# Substitutions in an antibody Fv directed at a NIPSNAP domain-containing protein

The target was a NIPSNAP domain-containing protein from *Ketogulonicigenium vulgare*.

Target sequence (residues cited without a prefix): MILEITSYTPHDGMAEAVLAHRKRGCDVRAAMGLPRGDVYLLVDGTGPVVRWLCQYPDRAAFDADMAARALSPDFAVQREEMGKLIAGFSREVFTKE

Starting Fv (heavy chain H: and light chain L:, each numbered sequentially): VH: QVQLLESGAVLARPGTSVKISCKASGFDFISQLYHWVKQRPGQGLEWIGGNIPLKGKTMYDPKFQGRVTITADTSTSTVFMELSSLRSEDTAVYYCARSENDAFAYWGQGTLVTVSS VL: DIQMTQSPSSLSASVGDRVTITCKASQDVYLYLSWYQQKPEKAPKSLIYYINQLEDGVPSRFSGSGSGTDYTLTISSLQPEDFATYYCLQTLSVINTFGGGTKVEIK

In silico complex, binder last:
Amino acid sequence: MILEITSYTPHDGMAEAVLAHRKRGCDVRAAMGLPRGDVYLLVDGTGPVVRWLCQYPDRAAFDADMAARALSPDFAVQREEMGKLIAGFSREVFTKE
Amino acid sequence: QVQLLESGAVLARPGTSVKISCKASGFDFISQLYHWVKQRPGQGLEWIGGNIPLKGKTMYDPKFQGRVTITADTSTSTVFMELSSLRSEDTAVYYCARSENDAFAYWGQGTLVTVSS
Amino acid sequence: DIQMTQSPSSLSASVGDRVTITCKASQDVYLYLSWYQQKPEKAPKSLIYYINQLEDGVPSRFSGSGSGTDYTLTISSLQPEDFATYYCLQTLSVINTFGGGTKVEIK
Repeated sequence: MILEITSYTPHDGMAEAVLAHRKRGCDVRAAMGLPRGDVYLLVDGTGPVVRWLCQYPDRAAFDADMAARALSPDFAVQREEMGKLIAGFSREVFTKE
Repeated sequence: QVQLLESGAVLARPGTSVKISCKASGFDFISQLYHWVKQRPGQGLEWIGGNIPLKGKTMYDPKFQGRVTITADTSTSTVFMELSSLRSEDTAVYYCARSENDAFAYWGQGTLVTVSS
Repeated sequence: DIQMTQSPSSLSASVGDRVTITCKASQDVYLYLSWYQQKPEKAPKSLIYYINQLEDGVPSRFSGSGSGTDYTLTISSLQPEDFATYYCLQTLSVINTFGGGTKVEIK
């Protein structure tokens, strides 16, 4: 079991726009036949206020998802639009122990 | 160990076709994104196209559209690039590469294609 | 298409020098910027992905930075094995684009 977490730091005043945009990103994923994942808003603690989480059965499934995103014109538009709204981005990948 | 092993150097005549190969090992072949990159003698790197074997999905730089075909054979874990209607400016080293973290993390050793006049 | 313009096209430096290479994109490429090292007659080697993340085994004297359209590769103290050509790559677009390269030569 693989868990992917992407974290988004909005530009000042852009938190709602980043949240809405990441939710639309889930729709683009579904249209591509990919798992939607789940969008979270930070309510307690520190760090990036918008996060997206997605689980994959194994590393091969995660790799295939990454490859599909990289060749998708629709997802390239999502990446470009999100980039205008954020000051920071990170990706972390975990294995379930 | 991730490895990409390309086929040997080719001498070709103008107007013919060449097909070169890139055999992958050390990871799950079909789930990855592979690329082909051209480098003319003394020149920089030029992206040709990419392929996902699992879905047969391929993208090409428009400069190469119509003359290049990228394919894969899952039974041999091999990606291919075929370049048709060869010209002198096609003389170059052709690299295969594999994506990781949206970068070209792994590279083949390169295949020299020489188009004789 | 996204154009990537590297500068300088070449530079001469001595061992121990701080070297800075710049890559300018025709539009913002966000985190989708990587750096490669290529020695004569060898395949390129990935150095940095996502602007500033070092590949495994890459010495800490290499660093990346940048945002918007301007990105920089820095070698803090040049070593003999660092004389090579360096390329940036954008992968924001499905049509990927390399910079023109920067040749680092011994002075």

All structures and substitution effects described here were computed, not measured.

## Round 1: H:D102E

Predicted affinity fell with H:D102E in CDR-H3. The aspartate had formed a salt bridge with R91 on a target strand. The longer glutamate kept it, paired with R79 as well and lay against M66, while H:S31 gained contact with D63. These added contacts did not explain the decline, and the aspartate stayed.

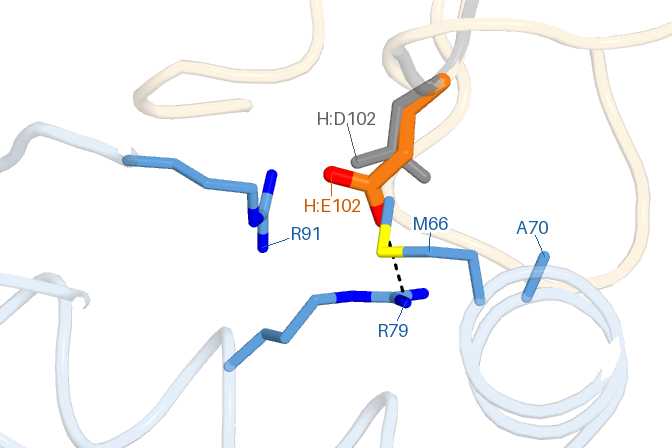
H:D102E beside M66, A70, R79 and R91, with the old side chain in gray, the new one in orange and target residues in blue. Dashes in these pictures mark polar contacts in a single prediction; some don't hold up in repeat predictions, and the text doesn't count them.

## Round 2: H:I52R

H:I52R in CDR-H2 was expected to give a far weaker binder. The isoleucine had rested on A67 and L71, a nonpolar patch of target helix, whereas the arginine variant could not be placed reliably on the target. The long, positively charged side chain was probably hard to accommodate there.

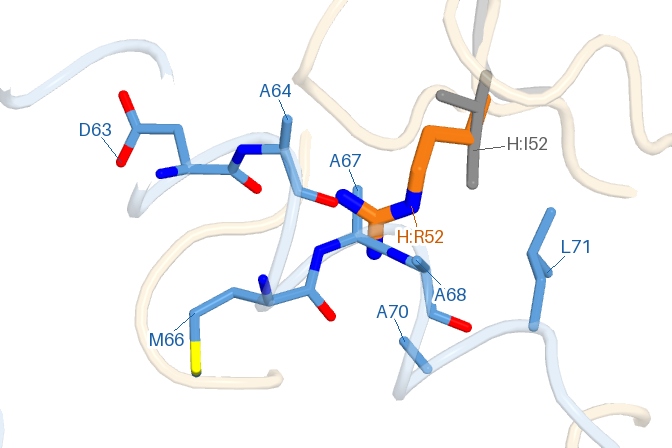
H:I52R laid onto the earlier design's pose, near D63, A64, M66, A67, A68, A70 and L71.

## Round 3: H:L33S

With H:L33S in CDR-H1, predicted affinity dropped sharply. The leucine had covered the same A67 and L71 patch, and without it no dependable binding arrangement emerged. Small, polar serine presumably could not replace that hydrophobic contact.

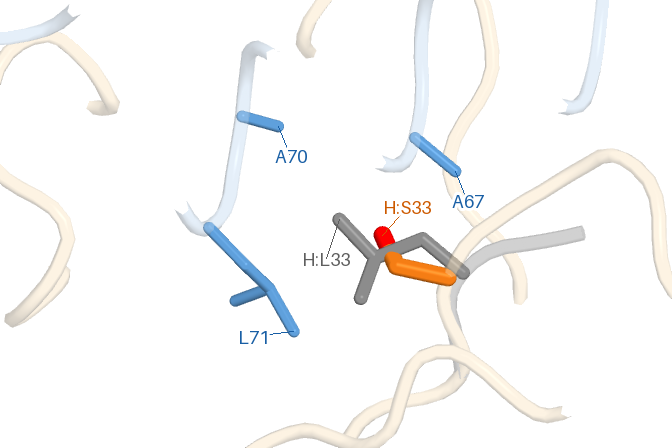
H:L33S superimposed on the earlier design's pose, with A67, A70 and L71.

## Round 4: H:S31G

H:S31G, also in CDR-H1, decreased predicted affinity. The serine had touched A60 and A64 and made a backbone-to-backbone hydrogen bond with A64. Glycine kept only that bond, and contacts of H:Q32 with D63 and L:Y30 with E80 also loosened. Even a small side chain seemed to help seat the loop against the helix, so serine was retained.

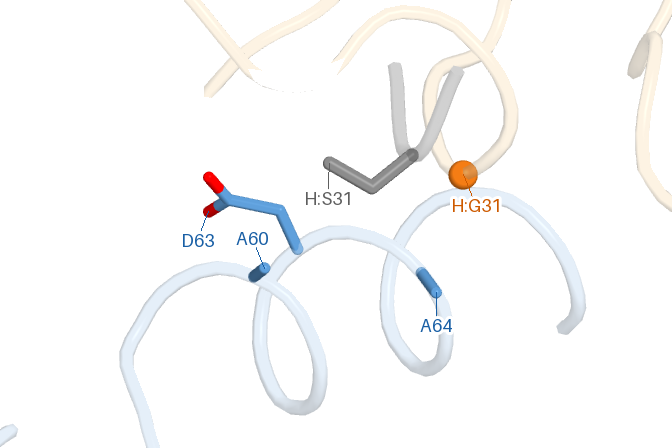
H:S31G alongside A60, D63 and A64.

## Round 5: H:L54I

Predicted affinity was essentially unchanged by H:L54I in CDR-H2. Both isomers only grazed A64, which may explain why their shape mattered little. H:S31 gained a hydrogen bond to the A60 backbone without evident benefit, and the substitution was not kept.

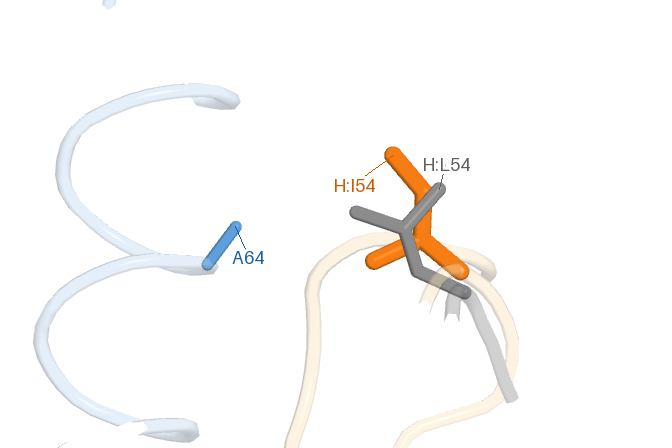
H:L54I next to A64.

## Round 6: L:Y50G

L:Y50G in CDR-L2 produced a weaker predicted binder. The tyrosine had hydrogen-bonded to R91, but glycine made no lasting contact with the target, and H:S31 also lost its contact with A60. R91 therefore appeared to benefit from a second polar partner besides H:D102.

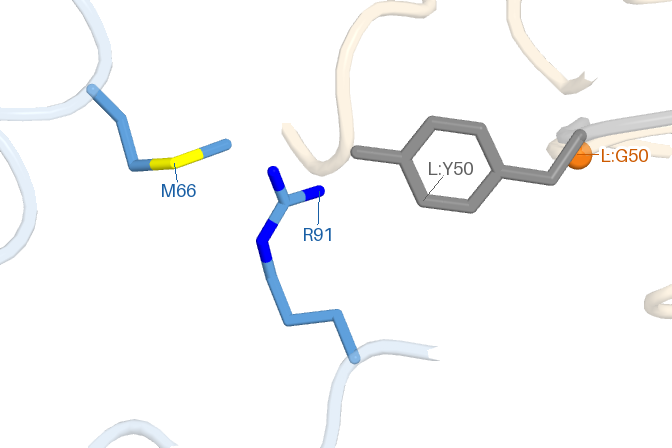
L:Y50G with M66 and R91.

## Round 7: L:Y32N

Predicted affinity decreased with L:Y32N in CDR-L1. The tyrosine had lain against R79, which the shorter asparagine scarcely reached, and the hydrogen bond from L:Q27 to E80 disappeared. An aromatic ring offers arginine a broad, flat surface that a small amide probably could not match. The starting sequence remained the working design.

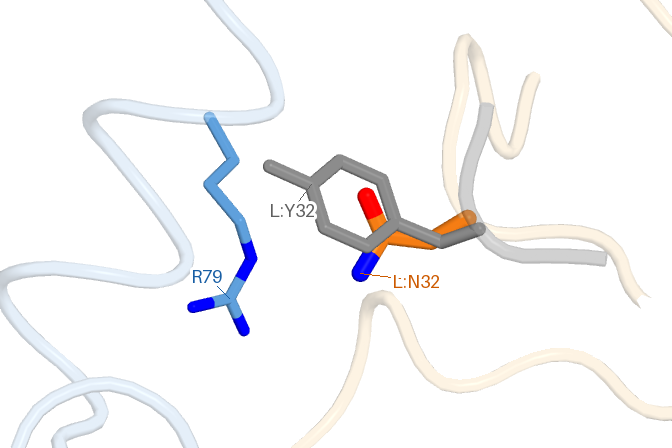
L:Y32N beside R79.

## Round 8: L:L31V

L:L31V in CDR-L1 raised predicted affinity and entered the working design. Leucine and valine both contacted F89 on a target strand, so the contacts alone did not account for the gain. The shorter, β-branched valine may have fitted the ring more comfortably.

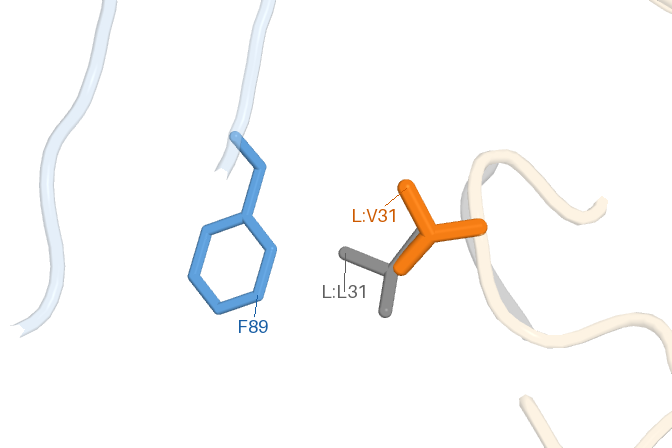
L:L31V next to F89.

## Round 9: L:Y30I

Predicted affinity rose with the neighboring substitution L:Y30I, which was carried forward. The tyrosine had spread across E80, G83 and K84, whereas isoleucine settled against R79 and G83. Glycine leaves a helix surface exposed, and a compact aliphatic group may have suited that spot better than a large ring. The gain came despite loss of the hydrogen bond between L:Q27 and E80, suggesting that this bond was dispensable.

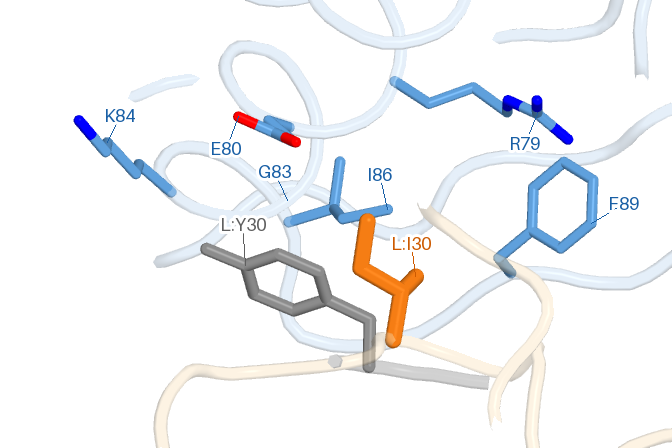
L:Y30I among R79, E80, G83, K84, I86 and F89.

## Round 10: H:K57I

H:K57I in CDR-H2 made little difference to predicted affinity. The lysine had both touched L71 and hydrogen-bonded to its backbone, while isoleucine kept only the side-chain contact. Neither the bond nor the positive charge seemed essential, though the working design kept lysine.

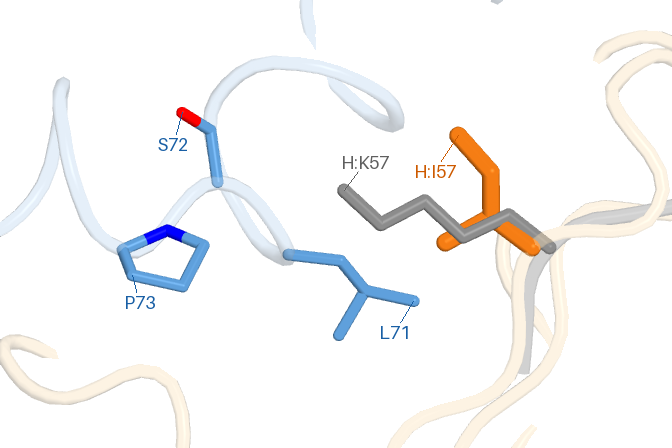
H:K57I near L71, S72 and P73.

## Round 11: L:Y32K

The L:Y32K variant was expected to be a much weaker binder than the working design. The tyrosine had rested against R79, and with lysine the position of the Fv became uncertain. Removing the ring while bringing a positive charge near an arginine was a plausible cause. Together with the asparagine result, this pointed to a preference for an aromatic residue.

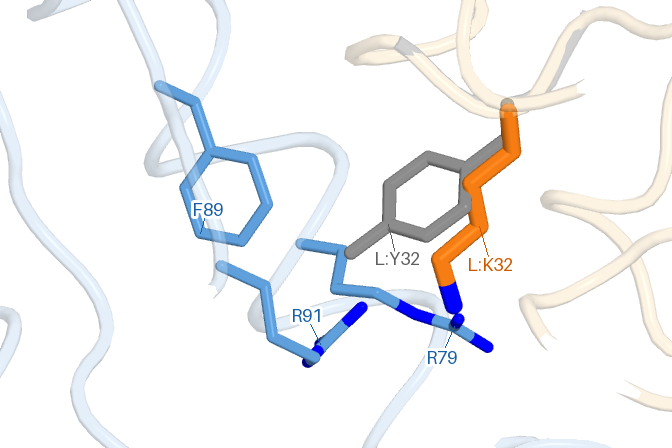
L:Y32K laid onto the earlier design's pose, with R79, F89 and R91.

## Round 12: H:I52L

H:I52L increased predicted affinity and was adopted. Contact shifted from A67 and L71 with isoleucine to A67 and A68 with leucine. Leucine branches farther from the backbone, which may have let it lie more easily over the two alanines.

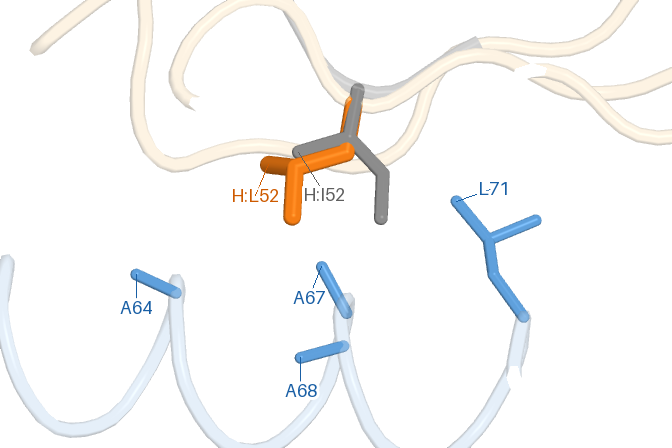
H:I52L facing A64, A67, A68 and L71.

## Round 13: H:L52E

Predicted affinity held roughly steady with H:L52E, and leucine remained in the working design. Glutamate contacted A67 and A68 just as leucine had, presumably through its methylene groups. Hydrophobicity alone therefore could not explain this position. Leucine and glutamate have similar reach and no β-branch, so shape may have set them apart from isoleucine and the longer arginine, although the sign of the charge could also have mattered.

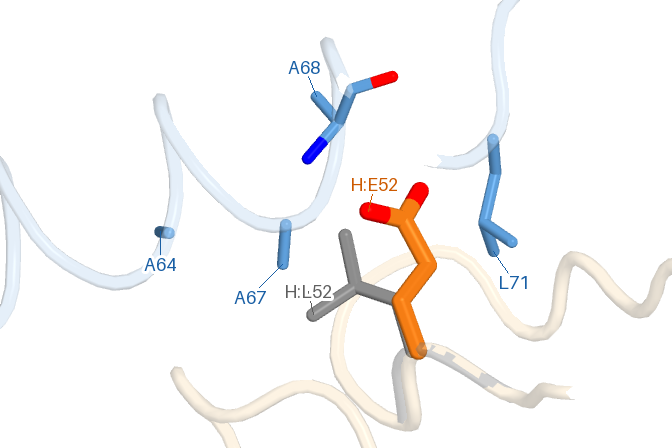
H:L52E facing A64, A67, A68 and L71.

## Round 14: H:K57N

H:K57N left predicted affinity about where it was and was not retained. Asparagine still touched L71 but lacked the lysine's hydrogen bond to its backbone, while L:I30 gained contact with F89. With charged, nonpolar and neutral polar residues performing alike, this position appeared permissive.

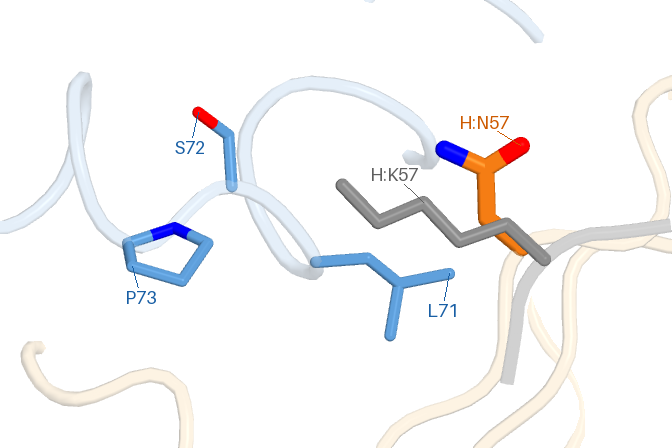
H:K57N near L71, S72 and P73.

## Round 15: H:N51Y

No appreciable change in predicted affinity followed H:N51Y in CDR-H2. Asparagine and tyrosine each only brushed L71, while H:M59 shifted its contact from L71 to P73. The added bulk apparently found little target surface to engage, and asparagine was kept.

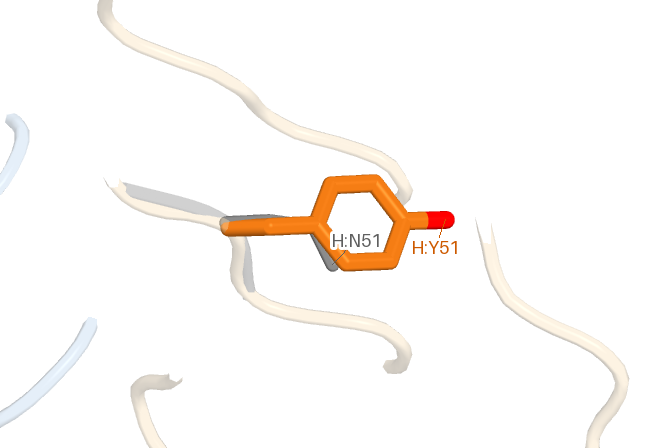
H:N51Y, with no target residue close enough to be drawn.

## The final design: H:I52L/L:Y30I/L:L31V

The best design combined H:I52L/L:Y30I/L:L31V. It was expected to be a far stronger binder than the starting Fv, and its interface was modelled with confidence.

Final Fv: VH: QVQLLESGAVLARPGTSVKISCKASGFDFISQLYHWVKQRPGQGLEWIGGNLPLKGKTMYDPKFQGRVTITADTSTSTVFMELSSLRSEDTAVYYCARSENDAFAYWGQGTLVTVSS VL: DIQMTQSPSSLSASVGDRVTITCKASQDVIVYLSWYQQKPEKAPKSLIYYINQLEDGVPSRFSGSGSGTDYTLTISSLQPEDFATYYCLQTLSVINTFGGGTKVEIK

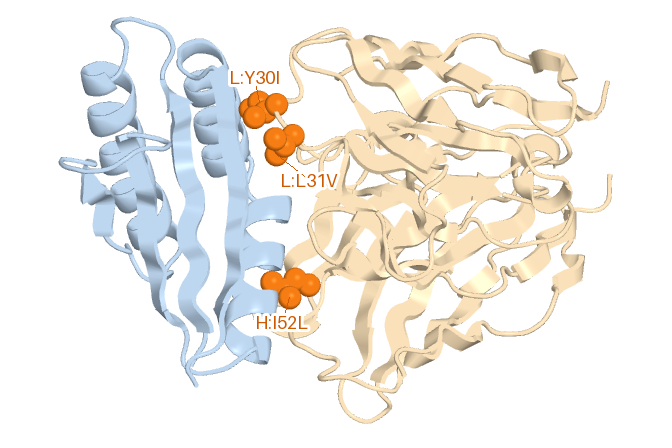
The whole final complex, with the target in pale blue, the binder in pale orange and side chains that differ from the start as orange spheres.

## What the predictions favored

Along the target helix from A60 to L71, the predictions favored close, largely nonpolar contact. This came from a hydrophobic H:L33 over A67 and L71, a small H:S31 against A60 and A64, and leucine, or about equally glutamate, at H:52 over A67 and A68. H:Q32 hydrogen-bonded to D63, L:V94 covered L71 to P73 and L:L92 contacted R79 and E80, but these residues were never varied.

At the target's arginines, the favored partners were the short acid H:D102 and the hydrogen-bonding L:Y50 for R91, and the aromatic L:Y32 for R79. Near G83 and F89, compact β-branched side chains, L:I30 and L:V31, were preferred to larger ones. H:51, H:54 and H:57 tolerated the substitutions tried but gained nothing from them.

The changes most strongly disfavored were arginine at H:52, lysine at L:32 and serine at H:33. The predictions also argued against glycine at H:31 or L:50, asparagine at L:32 and a longer acid at H:102, even though the last of these added a salt bridge.